Scientist: A lone tryptophan sits on a helix beside a strand in our target, the stress response protein NhaX from Nitrososphaeria. The target sequence is MIKNILVTDDGTEVSNRAFEVASEIAKPCDAHVTLLYVVDLIEDPNTMIFGNNKDLIEKAKLMNLKTSKENQWIKKVQQNINKLNQQNITSESICLTGNAAEKILEYASTKKVDMIVKGSSNRLKGISKIKALGSVTRKVSELADCPVLIVH

The starting nanobody is QVQLVESGGGLVQPGGSLRLSCAASGSDVGKRIMGWYRQAPGKQRELVAHILPSGSTDYADSVKGRFTISRDNAKNTVYLQMNSLKPEDTAVYYCNEAIYVTIDGTPRMLDTEDSWGQGTQVTVSS

How do they meet?

Colleague: Every structure and every verdict on binding here is computed, with no measurements behind it. Numbering is sequential along each chain, without an antibody scheme. The binder's CDR3 pairs backbone to backbone with the target strand at Ser93 and Cys95, and lays hydrophobic side chains against the helix bearing Trp73, Ile74 and Ile81. CDR1 reaches the target's Asn85, Asn88 and Thr90.

Scientist: With that as the working design, what does Asp104Glu + Leu110Val do in CDR3?

Colleague: The mutant is inferior by the score. Glu104 keeps the hydrogen bonds to the target's Cys95 and Thr97 and touches Leu96, but loses the salt bridge to Lys66. The shorter Val110 still reaches target Ile74 but no longer Gln78. Either loss could matter, and we keep the starting sequence.

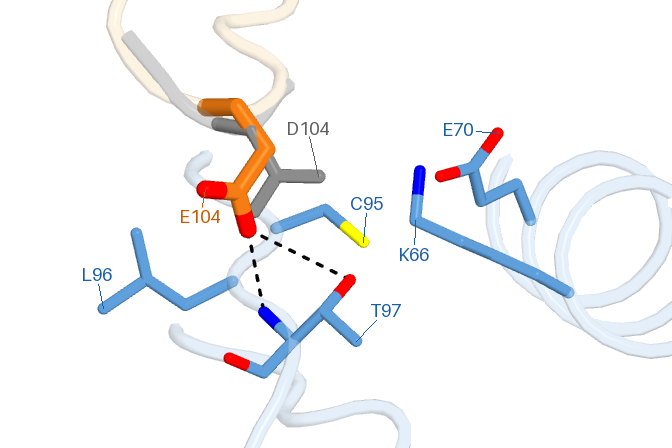
Asp104Glu near target Lys66, Glu70, Cys95 and Thr97, with the old side chain gray, the new one orange and target residues blue. In every panel, a dashed line is a polar contact in that particular model; the discussion ignores those that don't recur across predictions.

Scientist: What about Asp111Ser + Glu113Ile, further along that loop?

Colleague: The predicted effect is about neutral. Asp111 hydrogen-bonds to the target's Gln78 through its backbone, and serine also bonds to that glutamine. Neither residue at 113 has a lasting target contact. The working design stays.

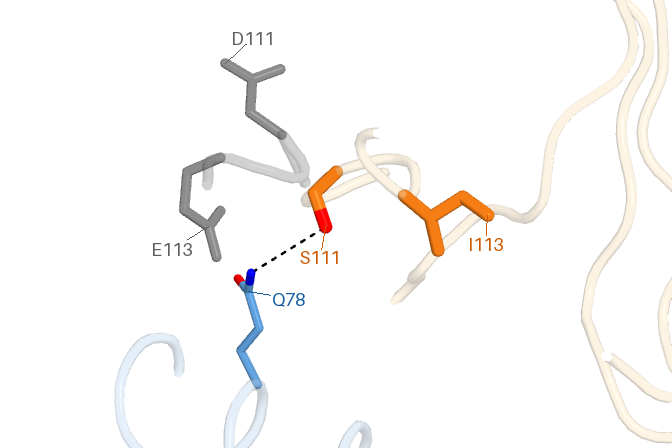
Asp111Ser + Glu113Ile, with target Gln78.

Scientist: And Tyr100Arg + Asp114Asn, also in CDR3?

Colleague: This mutant is superior by the score and becomes the working design. Direct contacts hardly explain it: Arg100 only grazes the target's Ser93, and position 114 stays clear. Elsewhere, binder Lys31 gains a salt bridge to target Asp30, Pro53 meets Thr90 and Ile103 meets Trp73, while some hydrogen bonding to Asn85 goes. The added positive charge or a resettled pose might be responsible.

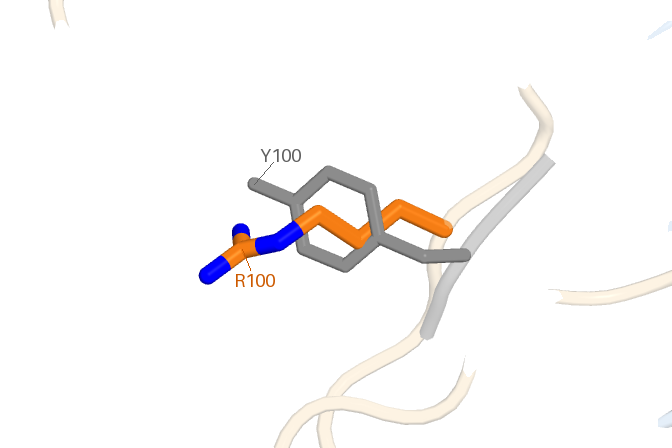
Tyr100Arg, with no target residue near enough to draw.

Scientist: How does Asp28Glu + Thr102Ile fare?

Colleague: Its predicted effect is positive, and both substitutions carry forward. In CDR1, Asp28 only brushed the target's Asn88, whereas Glu28 rests against it and hydrogen-bonds to it. Ile102 preserves threonine's backbone pairing and adds side-chain contact with target Glu92 and Ile94. A branched hydrophobic residue plausibly suits that strand surface, though the credit can't be divided.

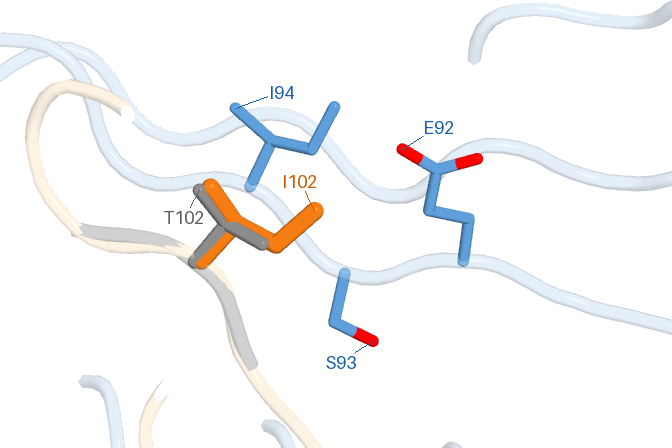
Thr102Ile beside target Glu92, Ser93 and Ile94.

Scientist: Suppose we make Glu28Asp + Thr112Asn.

Colleague: That is inferior by the score, so neither is kept. Asn112 hydrogen-bonds to the target's Asn82, where threonine only skimmed Gln78. But Asp28 lets go of target Asn88, and binder Lys31 loses Asp30, Asn88 and Thr90. The new bond apparently can't offset a loosened CDR1.

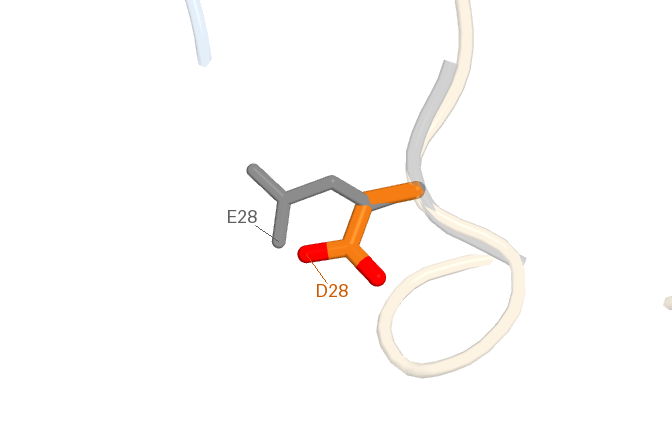
Glu28Asp, with the old binder laid onto the new pose and no target residue close enough to show.

Scientist: And Arg32Lys + Thr112Asn?

Colleague: The predicted effect is strongly negative. Arg32 in CDR1 lies against the target's Asn85 and bonds to its backbone and to Asn88; Lys32 manages only a bond to Asn85. Binder Glu28 loses its hydrogen bonds too, and Lys31 its salt bridge. Asn112 again reaches target Asn82 while CDR1 loosens, which makes it a suspect, though an unproven one.

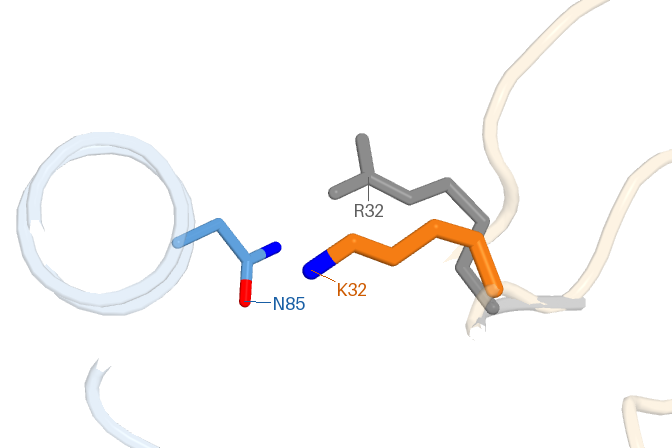
Arg32Lys near target Asn85, with the old binder laid onto the new pose.

Scientist: What happens with Glu28Asp + Arg32Lys + Ile33Val + Val101Ile?

Colleague: By the score it is superior, and the whole set enters the working design. Here Asp28 keeps a backbone bond to the target's Asn88, and Lys32 reproduces arginine's contacts, so both can fit when Thr112 remains. Position 33 makes no stable target contact. Ile101 extends valine's contact with target Trp73 to Ile74, and its extra carbon may fill that hydrophobic patch better.

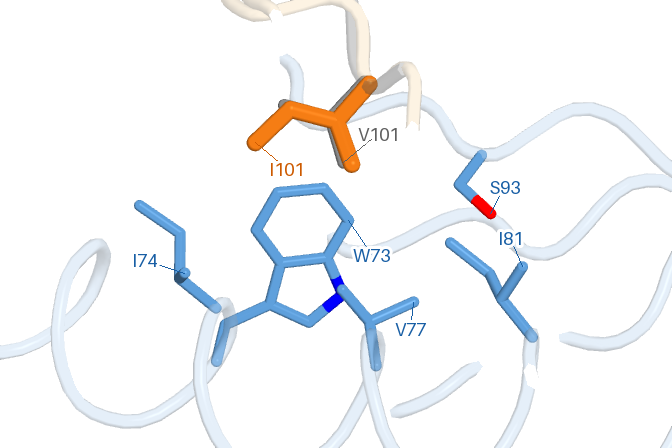
Val101Ile among target Trp73, Ile74, Val77, Ile81 and Ser93.

Scientist: How about Glu97Tyr + Ile102Val + Asp104Asn + Arg108His, all in CDR3?

Colleague: It is far inferior by the score. Tyr97 leans on the target's Asn85, which glutamate only grazed, but Val102 gives up Glu92, neutral Asn104 loses the Lys66 salt bridge, and His108 drops a faint contact with Ile74. Binder Ile101 and Ile103 also lose target Ile74 and Trp73, respectively. Thinner hydrophobic packing may be part of the cost.

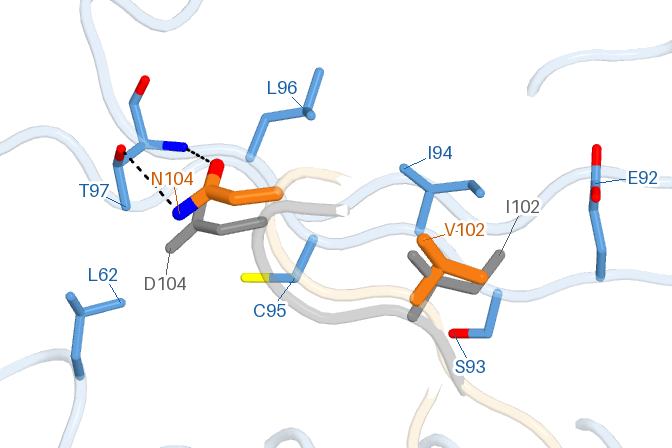
Asp104Asn + Ile102Val along the target strand from Glu92 to Thr97.

Scientist: What does Ile103Pro + Arg108Leu give?

Colleague: A large negative predicted effect, with no reliable placement of the binder. Ile103 was tucked against the target's Trp73 and Cys95, while Arg108 only brushed Ile74. Proline restricts the backbone and has no amide hydrogen, so I suspect it distorts the segment that pairs with the strand.

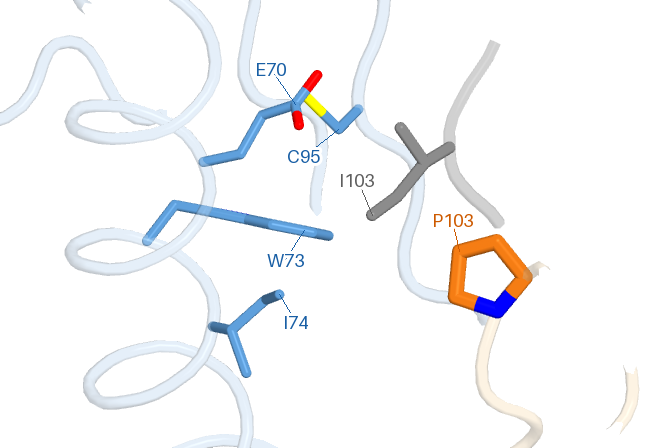
Ile103Pro laid onto the earlier design's pose, near target Glu70, Trp73, Ile74 and Cys95.

Scientist: And Asp28Ile + Asn114Asp?

Colleague: Much inferior by the score. Ile28 abandons the target's Asn88, binder Lys31 loses its salt bridge, and Lys32 loses its hydrogen bonds to Asn85 and Asn88. Isoleucine may suit this polar edge poorly. Position 114 touches nothing steadily, though its restored negative charge could contribute.

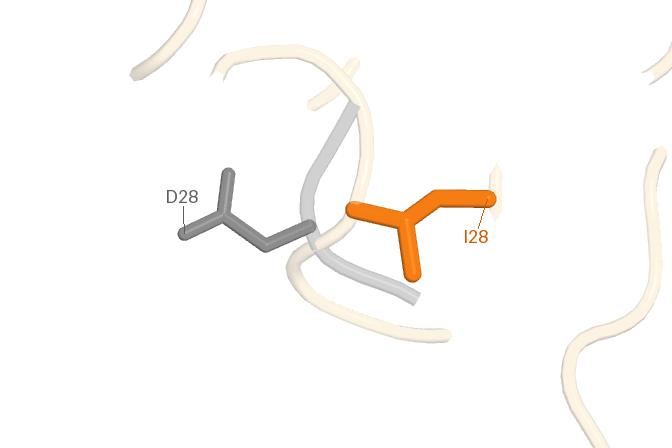
Asp28Ile, with the old binder laid onto the new pose and no target residue within drawing range.

Scientist: What about Arg100Tyr + Ile102Thr + Asp111Glu + Thr112Asn?

Colleague: The predicted effect is heavily negative. Thr102 retains the backbone pairing but sheds the side-chain contacts with the target's Glu92 and Ile94. Tyr100 lacks arginine's light touch on Glu92, and Glu111 loses the bond to Gln78. Asn112 finds target Asn82 again, yet binder Pro53 and Leu110 slip off Thr90 and Ile74. Strand pairing alone seems insufficient.

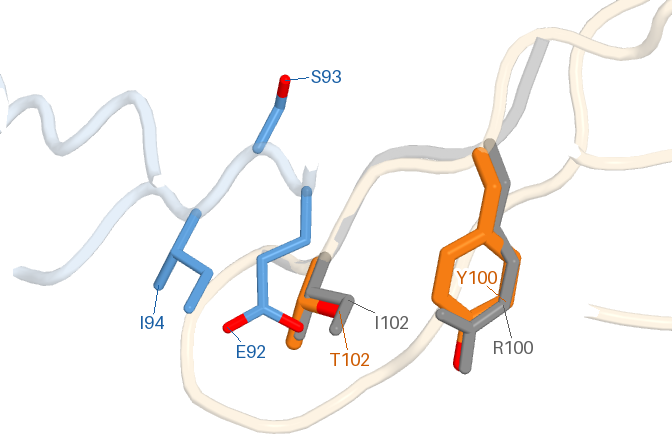
Ile102Thr + Arg100Tyr beside target Glu92, Ser93 and Ile94.

Scientist: And if both aspartates grow longer, in Asp28Glu + Asp104Glu?

Colleague: The score is essentially level, and the working design stands. Glu28 contacts the target's Asn88 just as aspartate does. Glu104 loses the Lys66 salt bridge, but also escapes the like charge of Glu70 and settles against Leu96 and Thr97, keeping its hydrogen bonds. So that bridge looks dispensable, and Leu110Val becomes the likelier culprit in the first mutant, although the backgrounds differ.

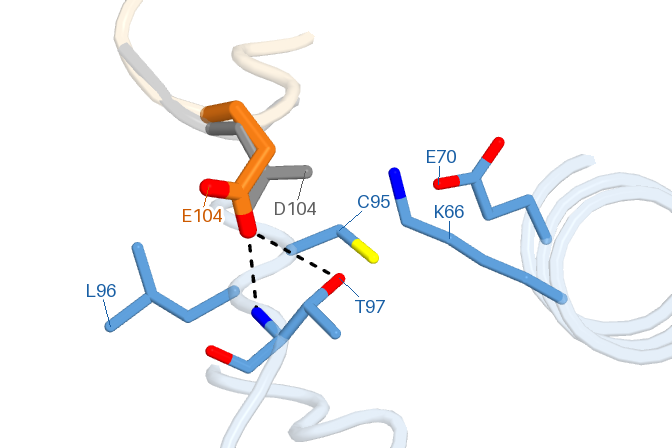
Asp104Glu with target Lys66, Glu70, Cys95, Leu96 and Thr97.

Scientist: How does Arg100Trp + Arg108Lys compare?

Colleague: It is markedly inferior by the score. Old and new residues alike only skim the target, around Glu92 and Ser93 for position 100 and Ile74 for 108, which explains little. The effect may be indirect, since binder Ile99 loses target Gln78 and Ile102 loses Glu92.

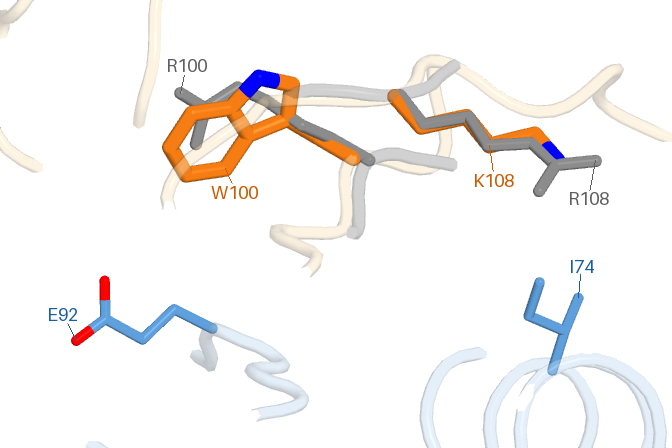
Arg100Trp + Arg108Lys, with target Ile74 and Glu92.

Scientist: What comes of Pro53Ser + Ile101Glu + Thr112Ile + Glu113Gln?

Colleague: The predicted effect is sharply negative, and no trustworthy complex emerges. Pro53 in CDR2 rested on the target's Thr90, Ile101 covered Trp73 and Ile74, and residues 112 and 113 only grazed Gln78. Burying glutamate's charge in that hydrophobic patch is the likeliest problem, though it isn't isolated.

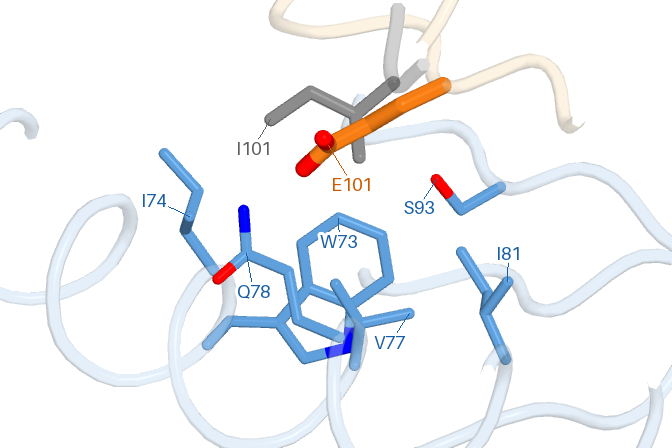
Ile101Glu among target Trp73, Ile74, Val77, Gln78, Ile81 and Ser93.

Scientist: And Lys32Arg + Arg100Tyr, both starting residues?

Colleague: By the score, that is inferior by a wide margin. Arg32 makes lysine's contacts with the target's Asn85 and Asn88, although binder Asp28 detaches from Asn88. Tyr100 no longer brushes target Glu92, and Ile102 loses it too. Since earlier working designs accommodated Arg32, I lean toward the loss of Arg100 as the cause.

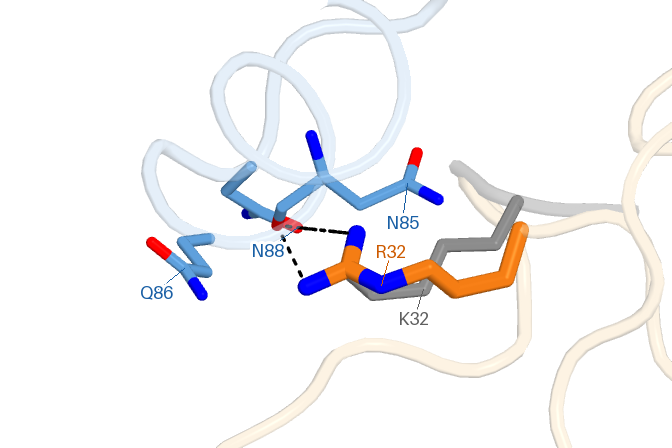
Lys32Arg near target Asn85, Gln86 and Asn88.

Scientist: What about Asp28Pro + Ile101Phe + Leu110Arg + Thr112Ile?

Colleague: Its predicted effect is negative. Pro28 still touches the target's Asn88 but has no backbone hydrogen bond to it, and binder Ser27 bonds there instead. Phe101 keeps target Trp73 and Ile74 and adds Ser93, while Ile112 just grazes Asn82. Arg110 holds Gln78 but loses Ile74, perhaps because a charged side chain covers it poorly. Binder Ile102 also loses Glu92, and Asp111 its bond to Gln78.

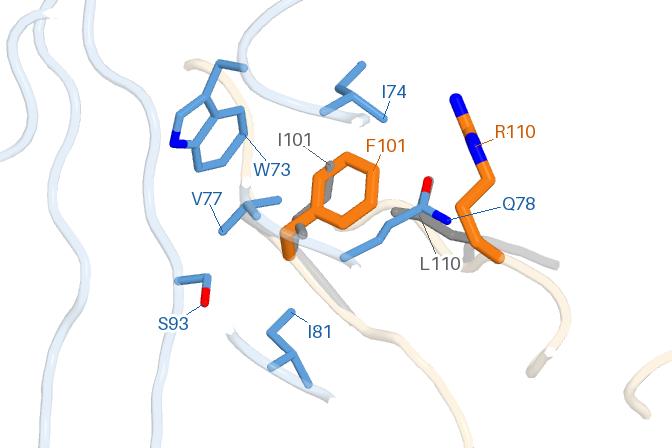
Ile101Phe + Leu110Arg near target Trp73, Ile74, Gln78 and Ser93.

Scientist: How does Asp28Thr + Arg100Lys do?

Colleague: The mutant is inferior by the score. Thr28 only brushes the target's Asn88, without the backbone bond. Lys100 preserves the charge but misses target Glu92, and binder Ile102 comes away from Glu92 and Ile94. Arginine's longer reach and broad guanidinium group may help seat this stretch in a way charge alone doesn't.

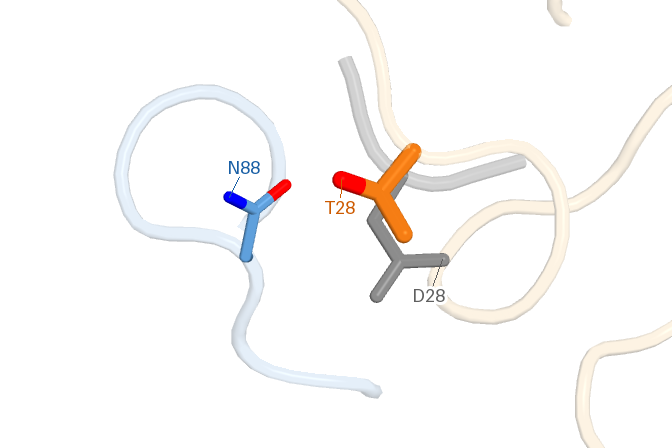
Asp28Thr beside target Asn88.

Scientist: And Asp28Ser + Asp104Val?

Colleague: The predicted effect is negative. Ser28 keeps the backbone bond to the target's Asn88 but no longer nestles against it, and binder Lys32 loses its bond there. Val104 retains only the backbone pairing with target Cys95, giving up Lys66 and Thr97. As glutamate was tolerated, the Thr97 hydrogen bonds may matter more than the salt bridge.

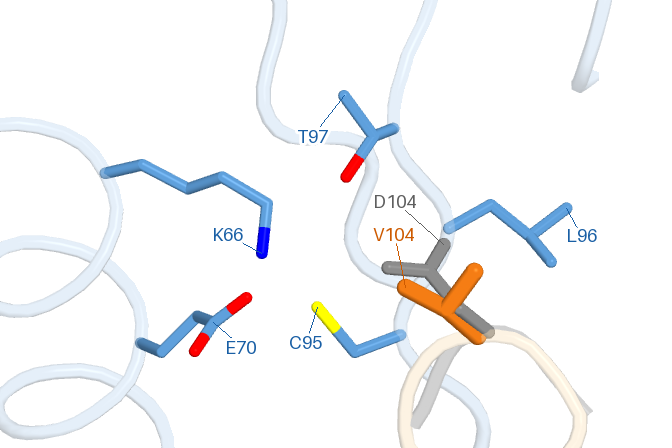
Asp104Val near target Lys66, Glu70, Cys95, Leu96 and Thr97.

Scientist: Which design comes out best overall?

Colleague: The working design with Arg32Lys + Ile33Val + Tyr100Arg + Val101Ile + Thr102Ile + Asp114Asn relative to the start. It is far superior to the start by the score, and its interface is predicted with confidence. Its sequence is QVQLVESGGGLVQPGGSLRLSCAASGSDVGKKVMGWYRQAPGKQRELVAHILPSGSTDYADSVKGRFTISRDNAKNTVYLQMNSLKPEDTAVYYCNEAIRIIIDGTPRMLDTENSWGQGTQVTVSS

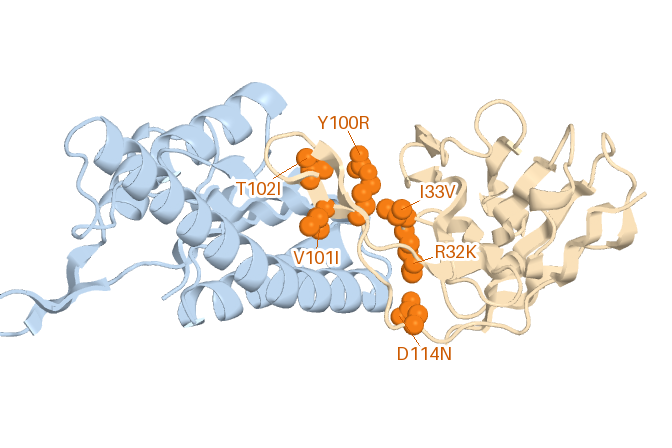
The whole final complex, with the target pale blue, the binder pale orange and side chains that differ from the start as orange spheres.

Scientist: So what does this target want from a binder?

Colleague: The predictions favor a CDR3 whose backbone, at 102 and 104, pairs with the target's Ser93 and Cys95. Around that, they favor branched hydrophobic side chains: Ile101 and Ile103 at target Trp73, Ile102 over Glu92 and Ile94, and Ile99 and Leu110 along the helix. Position 104 does best with an acidic residue that bonds to target Thr97, and 100 with arginine, despite its light contact.

At the polar edge, they favor aspartate or glutamate at 28 beside target Asn88, Lys31 facing Asp30, and lysine or arginine at 32 against Asn85, with Pro53 on Thr90. They argue against proline at 103, charge at 101, shortening 102 or 110, replacing Arg100, and asparagine at 112. Because the substitutions came in groups, each of these preferences remains an inference.